# Refining a minibinder against rubrerythrin

The target was rubrerythrin, a bacterial non-heme iron protein. Its binding site was a largely helical surface, bordered by the N-terminal segment, where hydrophobic side chains lay among acidic ones.

Target sequence: MSELFKISEIVEMAVLIETNGEVFYNSLQESAQDAQAREVFAYLAGEEKRHKATFEKMGESLAKYQPVESYSGEYAAYMKALADDNVFTQRNVGGNLAQKATSAMEAVDMALKFEKDSILFFEGMRRFVPEKKHPTIDKMIEEEKTHIVKLKELKE

The starting design, an 86-residue minibinder, met this site mainly through its first helix, with some help from its second.

Starting sequence: SNYTFYEIMIPLRMLSVKATMYALKGDKEGLNETFMQIYEFAKETTKKEKNQKHKEMIVALADKILSAFPTEKAEEVREMVKAILN

This is the structural model for those sequences.
Amino acid sequence: MSELFKISEIVEMAVLIETNGEVFYNSLQESAQDAQAREVFAYLAGEEKRHKATFEKMGESLAKYQPVESYSGEYAAYMKALADDNVFTQRNVGGNLAQKATSAMEAVDMALKFEKDSILFFEGMRRFVPEKKHPTIDKMIEEEKTHIVKLKELKE
Amino acid sequence: SNYTFYEIMIPLRMLSVKATMYALKGDKEGLNETFMQIYEFAKETTKKEKNQKHKEMIVALADKILSAFPTEKAEEVREMVKAILN
């Protein structure tokens, strides 16, 4: 079996996930009618941005990262696939479209799926990067788990 | 232990992200290589898997991932994936 992932690809994929997470949470923030939900989504967007910077620094030490600004119209499909726990959701377009979340509960459920899928990716990533990077990835995983707790509080 | 299903799902999900990354970059060669990796992984994993239901899930997931990419190569690889259990 050929090597599935180059280290540069894994780091670039992590940056892509965090970049799209920032867009996703900003979109949810803009459409949320509940003030508490808006505050949580704004906070989580900031967290995704901080995580993106962490992975960008990791990429500088391991491999060169390509800019993501060329990803304009296709973010919607990618964000949708990440938010779905099986990546099988059809062509629901709108990574920045709040209309797909017709209720606060739908928005929180989409966010929970996104956080869970991110954790699964970072667990996989851990297995392909040098051991010296594991503490950084493990810290990121623990932070994503705290995001799940914060999101679940919105459903109460 | 009982993590075999997650061990299958994680690599396929990472390959889905990889294919999406190359598609967004317009890197056709990287994209097509990733399609073949999805097929090869599904084929090799189903050979090792003893549970028929799990074999079907592996093939279905690989096919579903490829279905998100509207290219002639992706459709060619989908047919290869669908044939794994024949």

Every structure and binding outcome described here was computed rather than measured. Each design was built from, and compared with, the best one so far, called the parent sequence. Changes always refer to the binder.

## 1. K18R + L24A

The binder with K18R + L24A was predicted to bind less avidly than the parent sequence. In helix 1, arginine kept K18's salt bridge to target E9 but lost its hydrogen bond to the target's L4 backbone. Alanine gave up L24's packing against target L16, Y71 and E74, and the pose shifted. Either loss could have been responsible.

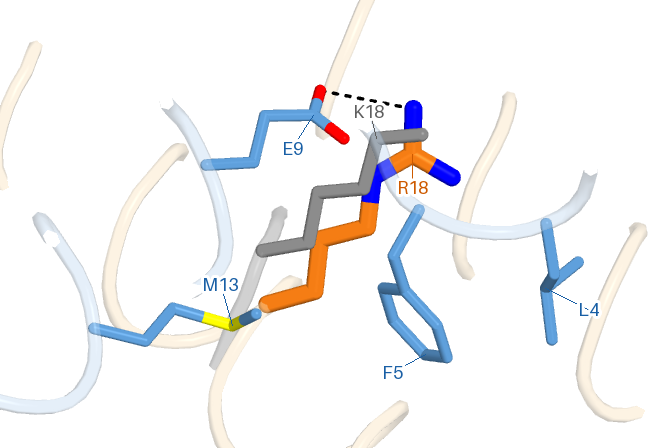
K18R near target L4, F5, E9 and M13, with the old side chain gray, the new one orange and target residues blue. Dashes in these pictures mark polar contacts in a single prediction; the text follows the consensus of the predictions, so the two can differ.

## 2. K25N

For the K25N variant, modelled binding was weaker than that of the parent sequence. K25, in helix 1, had rested against target E12 and Y71 and formed a salt bridge with E12. Asparagine made only a hydrogen bond to E12, in a shifted pose. This acidic spot probably suited a long, positive side chain better.

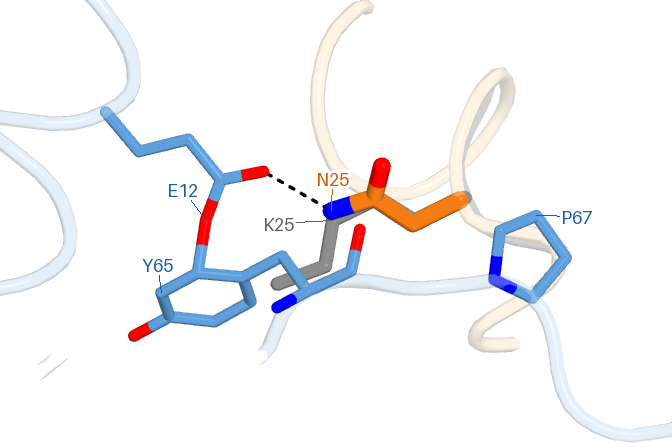
K25N near target E12, Y65 and P67, with the old binder laid onto the new pose.

## 3. M21F

M21F seemed to hurt predicted binding. In helix 1, methionine had lain against target E9 and E12, whereas phenylalanine touched E12 and M13. The binder moved, losing K25's salt bridge, K18's packing with target E9 and F41's contact with target M1. A rigid ring apparently fitted less well than a flexible chain.

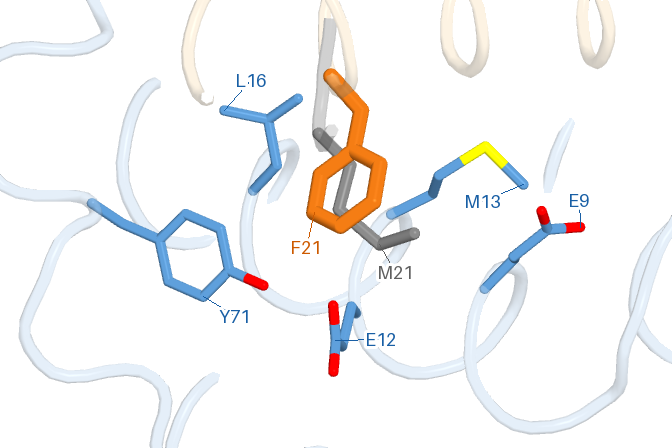
M21F among target E9, E12, M13, L16 and Y71.

## 4. Y22F + L61M

Introduced together, Y22F + L61M were roughly neutral for predicted binding. Removing the hydroxyl of Y22, in helix 1, ended its hydrogen bond to target E9, and binder K18 also stopped packing against E9. In helix 3, L61 had only grazed target N86, and methionine made no lasting contact. The hydrogen bond therefore looked dispensable, although the parent sequence was kept.

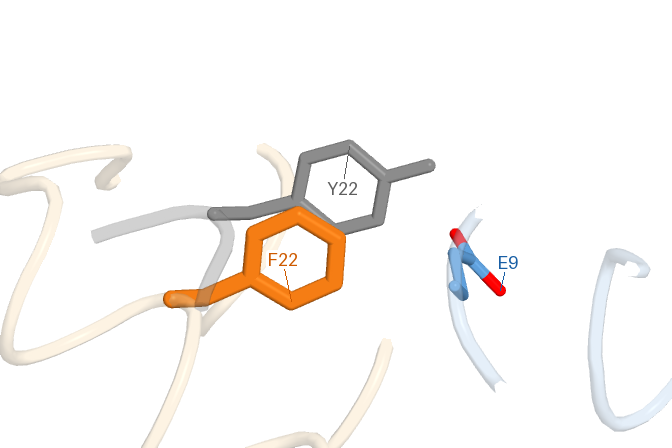
Y22F beside target E9.

## 5. K25L + L61F

The binder with K25L + L61F was expected to bind far less avidly than the parent sequence, and it could not be placed reliably on the target. Leucine removed the charge that had paired with target E12, while phenylalanine added bulk to helix 3. The lost charge was a plausible cause, given design 2, but L61F may have contributed.

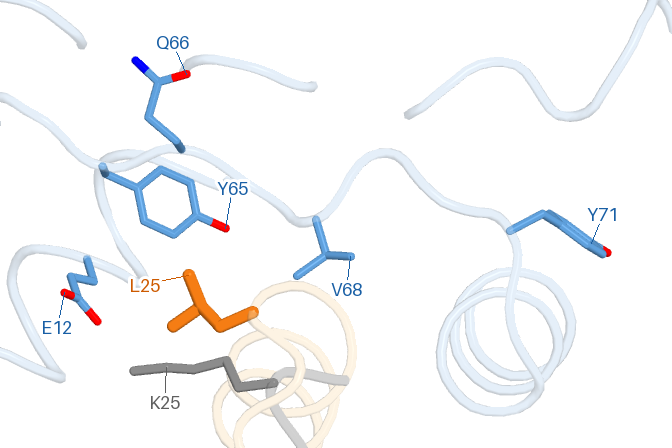
K25L near target E12, Y65, Q66 and Y71.

## 6. K25I + K64L

Computed binding of the K25I + K64L variant was much weaker than that of the parent sequence, with no trustworthy pose. K64, in helix 3, had made no stable target contact, so suspicion fell mainly on K25I. Like asparagine and leucine, isoleucine could not form a salt bridge with target E12.

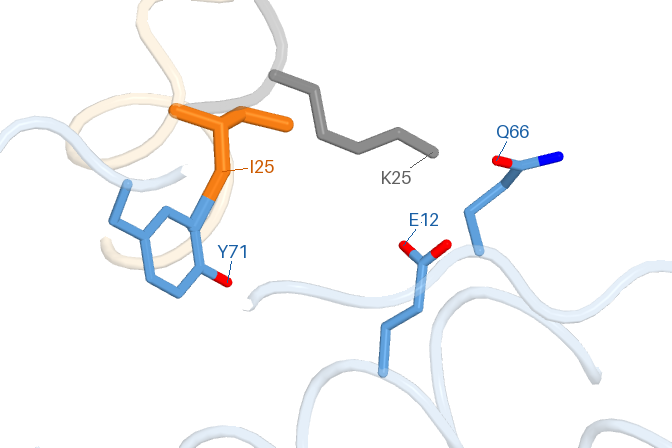
K25I near target E12, Q66 and Y71.

## 7. M14R + L61K

M14R + L61K appeared to hurt predicted binding severely, leaving the pose uncertain. M14, in helix 1, had nestled among target F5, F121, G124 and F128. Burying a charge in such an aromatic pocket is usually costly, which made arginine a likelier cause than the peripheral lysine.

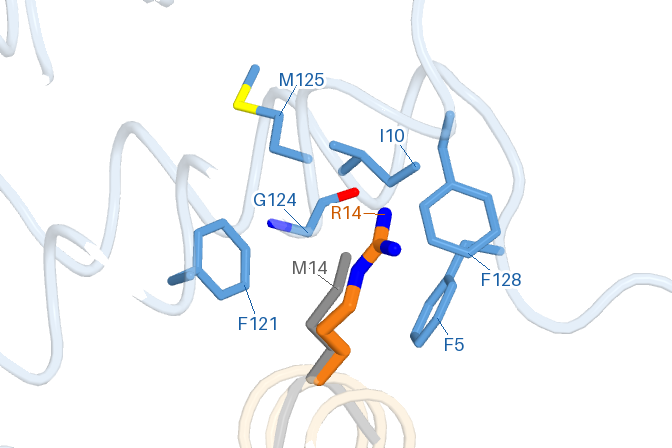
M14R near target F5, F121, G124 and F128, with the variant laid onto the parent's pose.

## 8. L15D + L61P

In the model, L15D + L61P was a major setback for binding, and no dependable complex emerged. Aspartate put a charge where L15, in helix 1, had covered the ring of target F5. Proline, which lacks a backbone amide hydrogen, may also have disrupted helix 3. The two effects could not be separated.

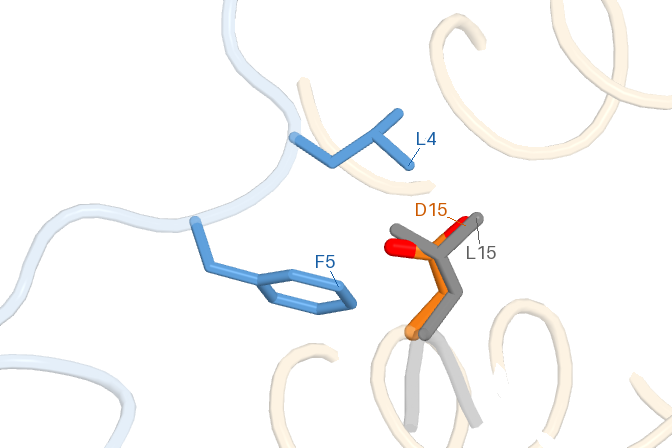
L15D near target L4 and F5, with the variant laid onto the parent's pose.

## 9. M21F + L61M

The binder with M21F + L61M was predicted to bind less avidly than the parent sequence. Phenylalanine again traded target E9 for M13, with the same neighboring losses as in design 3, while M61 stayed clear of the target. The shifted pose brought binder M9 and I10 against target L120, and binder P11 against target M1, but these gains evidently did not compensate.

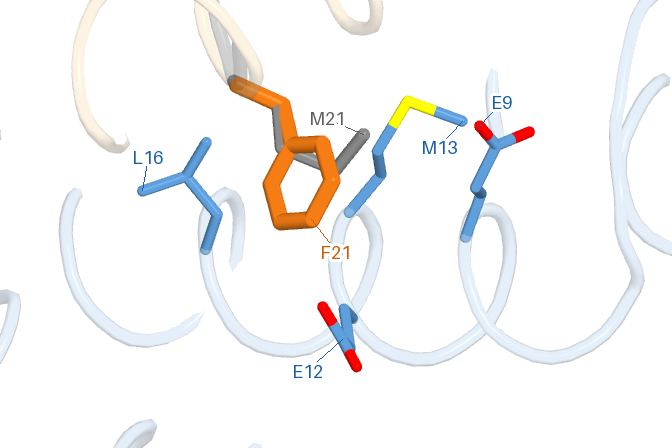
M21F near target E9, E12, M13 and L16, with the old binder laid onto the new pose.

## 10. R13Q + E44Q

For the R13Q + E44Q variant, modelled binding was about on par with that of the parent sequence, which was retained. In helix 1, glutamine replaced R13's salt bridge to target D117 with a hydrogen bond to that residue's backbone and packing against target L120. In helix 2, Q44 lost E44's contact with target M1. As the pose shifted, binder L24 gained target Y75 and binder F41 left target L4. Gains and losses may have balanced.

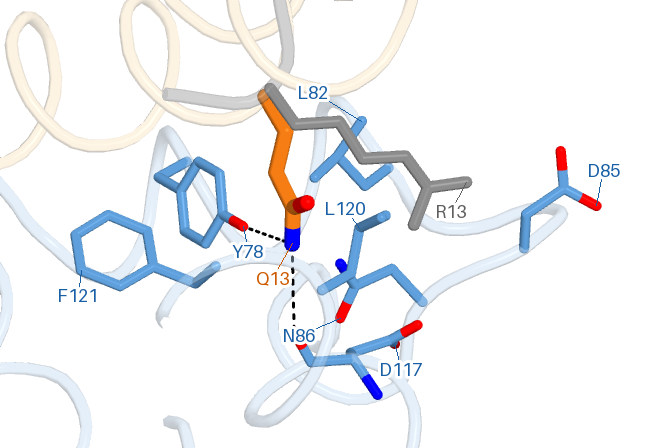
R13Q near target D117, L120 and F121.

## 11. R13L + K18E

R13L + K18E seemed very damaging to predicted binding and gave no credible pose. Leucine removed the salt bridge to target D117, which design 10 had suggested was replaceable. Glutamate reversed the charge facing target E9 and could not donate K18's hydrogen bond to the target's L4 backbone. Repulsion at position 18 was thus the likelier explanation.

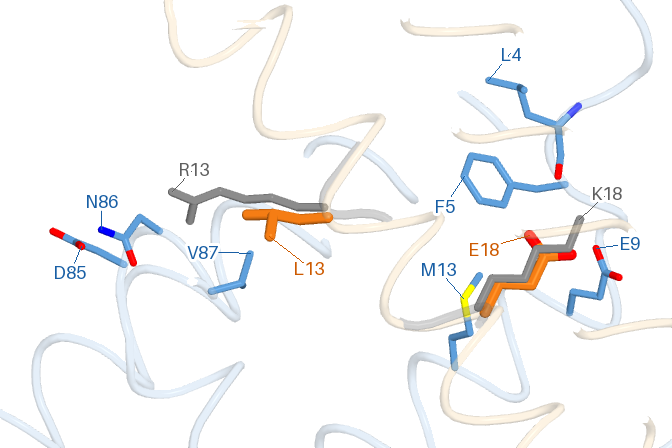
R13L + K18E near target L4, F5, E9, M13 and N86, with the variant laid onto the parent's pose.

## 12. I10H + L61A

Introduced together, I10H + L61A were a setback for computed binding. Binder I10, in helix 1, had lightly brushed target L120 and G124, and neither new residue held a target contact. The pose shifted and binder F41 lost target L4. Such small contact changes did not clearly explain the result.

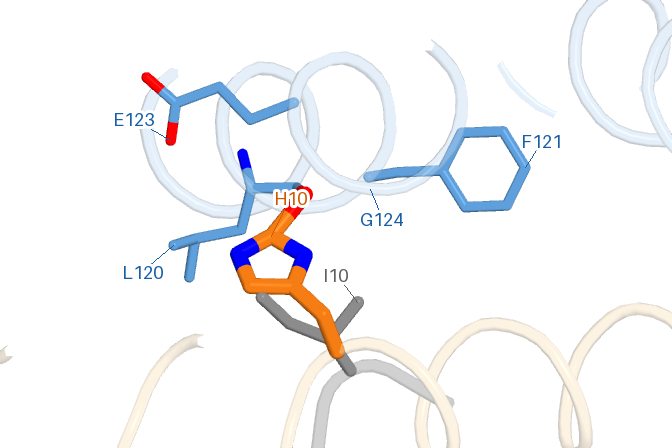
I10H near target L120, F121, E123 and G124.

## 13. T46V

The binder with T46V was expected to bind more avidly than the parent sequence, and it became the new parent. Neither threonine nor valine at this helix 2 position made a lasting target contact, and the shifted pose lost binder F41's contact with target M1. The contacts did not explain the gain, though swapping a hydroxyl for a methyl group may have improved the binder's own packing.

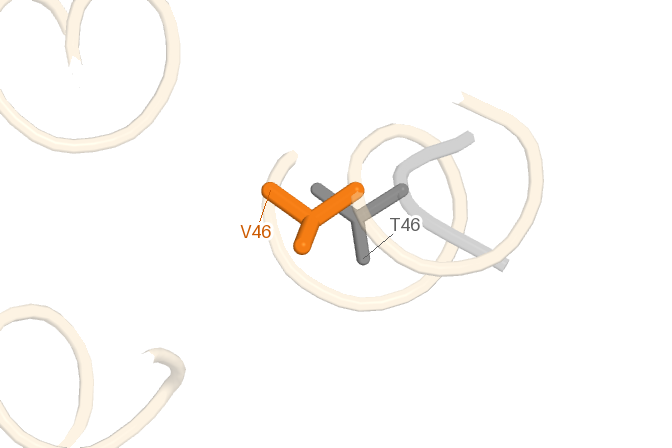
T46V, with no target residue close enough to be drawn.

## 14. M14K + K18Y

Predicted binding of the M14K + K18Y variant was far weaker than that of the new parent sequence, and its placement was unresolved. Lysine, like arginine earlier, brought a charge to the aromatic pocket around binder M14. Tyrosine removed the charge that had paired K18 with target E9. Either change might have been enough.

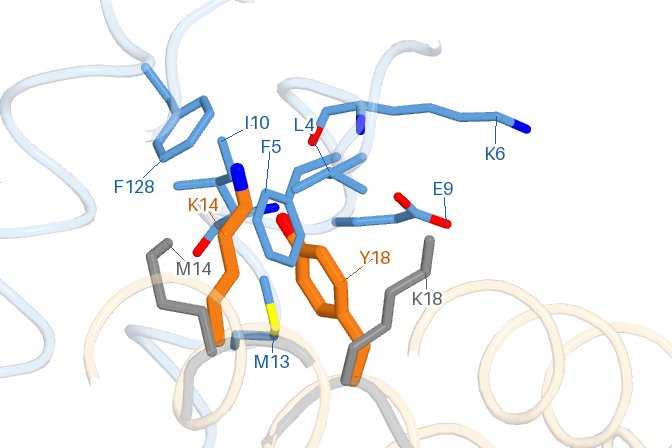
M14K + K18Y near target L4, F5, E9, M13 and F128, with the variant laid onto the parent's pose.

## 15. Y6R + P11I

Y6R + P11I appeared to help predicted binding greatly, and both changes joined T46V in the parent sequence. Early in helix 1, Y6 had made no stable target contact, whereas arginine formed a salt bridge with target E123. P11 had only skimmed target L4 and F5, whereas isoleucine settled against target F5 and F128.

In the shifted pose, binder Q37 gained a hydrogen bond to the target's E3 backbone, and binder F41 and E44 gained contact with target M1. Charge pairing, added hydrophobic burial and a more regular helix without proline could all have contributed.

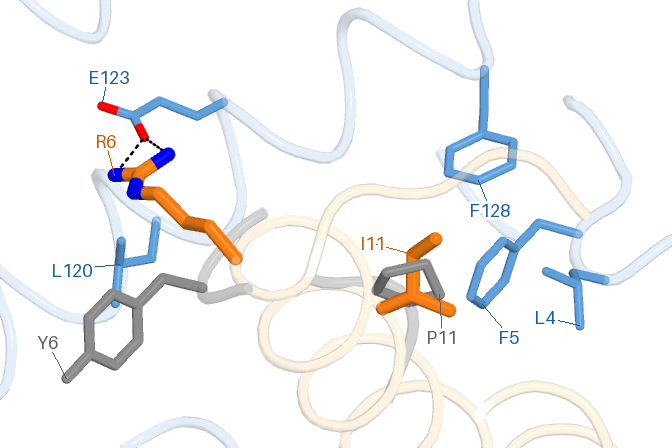
Y6R + P11I near target L4, F5, E123 and F128, with the old binder laid onto the new pose.

## 16. I11K

Introduced into this parent sequence, I11K was a setback for modelled binding. Lysine kept contact with target F128 but exchanged target F5 for L4, and it placed a positive charge near target R127. Binder Y3 also lost its packing against R127. Position 11 seemed better served by a hydrophobic side chain that could reach both aromatic rings.

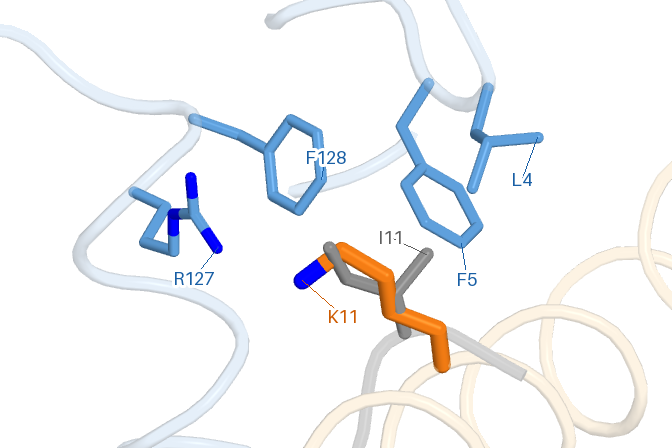
I11K near target L4, F5, R127 and F128.

## 17. L15G + F41Y

The binder with L15G + F41Y was predicted to bind less avidly than the parent sequence. In helix 2, tyrosine kept F41's contacts with target M1 and L4 and added a hydrogen bond to the target's S2 backbone, while binder Q37 gained contacts with target S2 and L4. However, glycine largely uncovered target F5, and binder I11 lost that ring too. The lost packing, perhaps with a less stable helix 1, probably outweighed the gains.

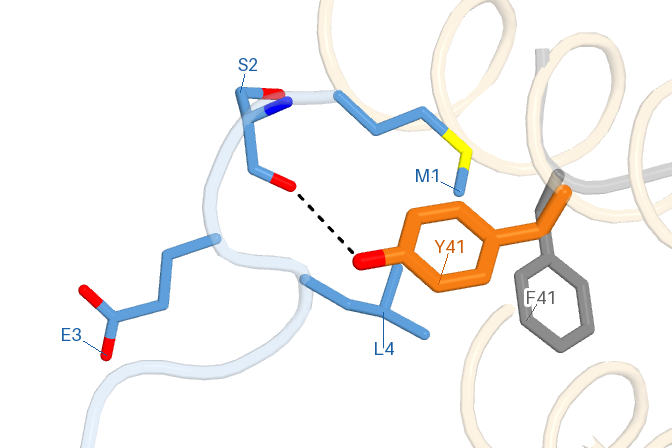
F41Y beside target M1, S2, E3 and L4.

## The final design

The best design was design 15, carrying Y6R + P11I + T46V. Its predicted binding was far better than that of the starting design, and its interface was modelled with confidence.

Final sequence: SNYTFREIMIILRMLSVKATMYALKGDKEGLNETFMQIYEFAKETVKKEKNQKHKEMIVALADKILSAFPTEKAEEVREMVKAILN

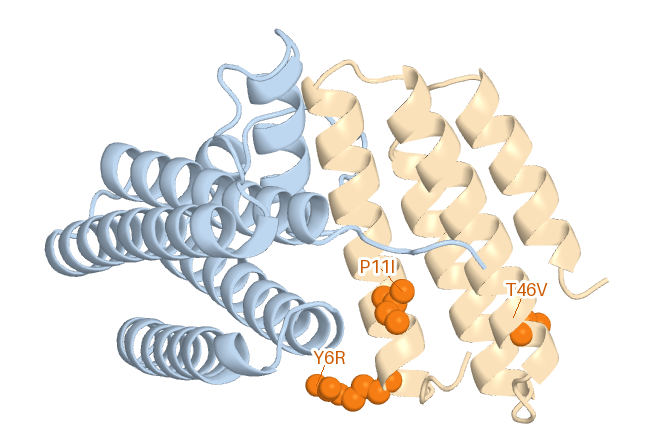
The final complex, with the target pale blue, the binder pale orange and the side chains that differ from the start as orange spheres.

## What this target wants from a binder

The predictions favored a hydrophobic core along helix 1. Binder I11, M14 and L15 covered target F5, with I11 and M14 also reaching F128. Binder V17 lay against target M13, I17, F88 and F121, and binder L24 against target L16, Y71 and Y75. Position 21 did better with flexible methionine than with phenylalanine. From helix 2, F41 covered target M1 and L4, while valine was preferred to threonine at 46, away from the interface.

Around that core, the predictions favored complementary charges: binder K18 with target E9, K25 with E12, and R6 with E123. Binder E7 also paired with target R127, though it was never varied. The hydroxyl of binder Y22 and the charge of binder R13 appeared less important.

The models argued against charges at binder positions 11, 14 and 15, against shrinking L15 or L24, and against replacing K18 or K25. Only the lessons at positions 11, 21, 25 and 46 had support from single changes, and the rest were inferred from pairs.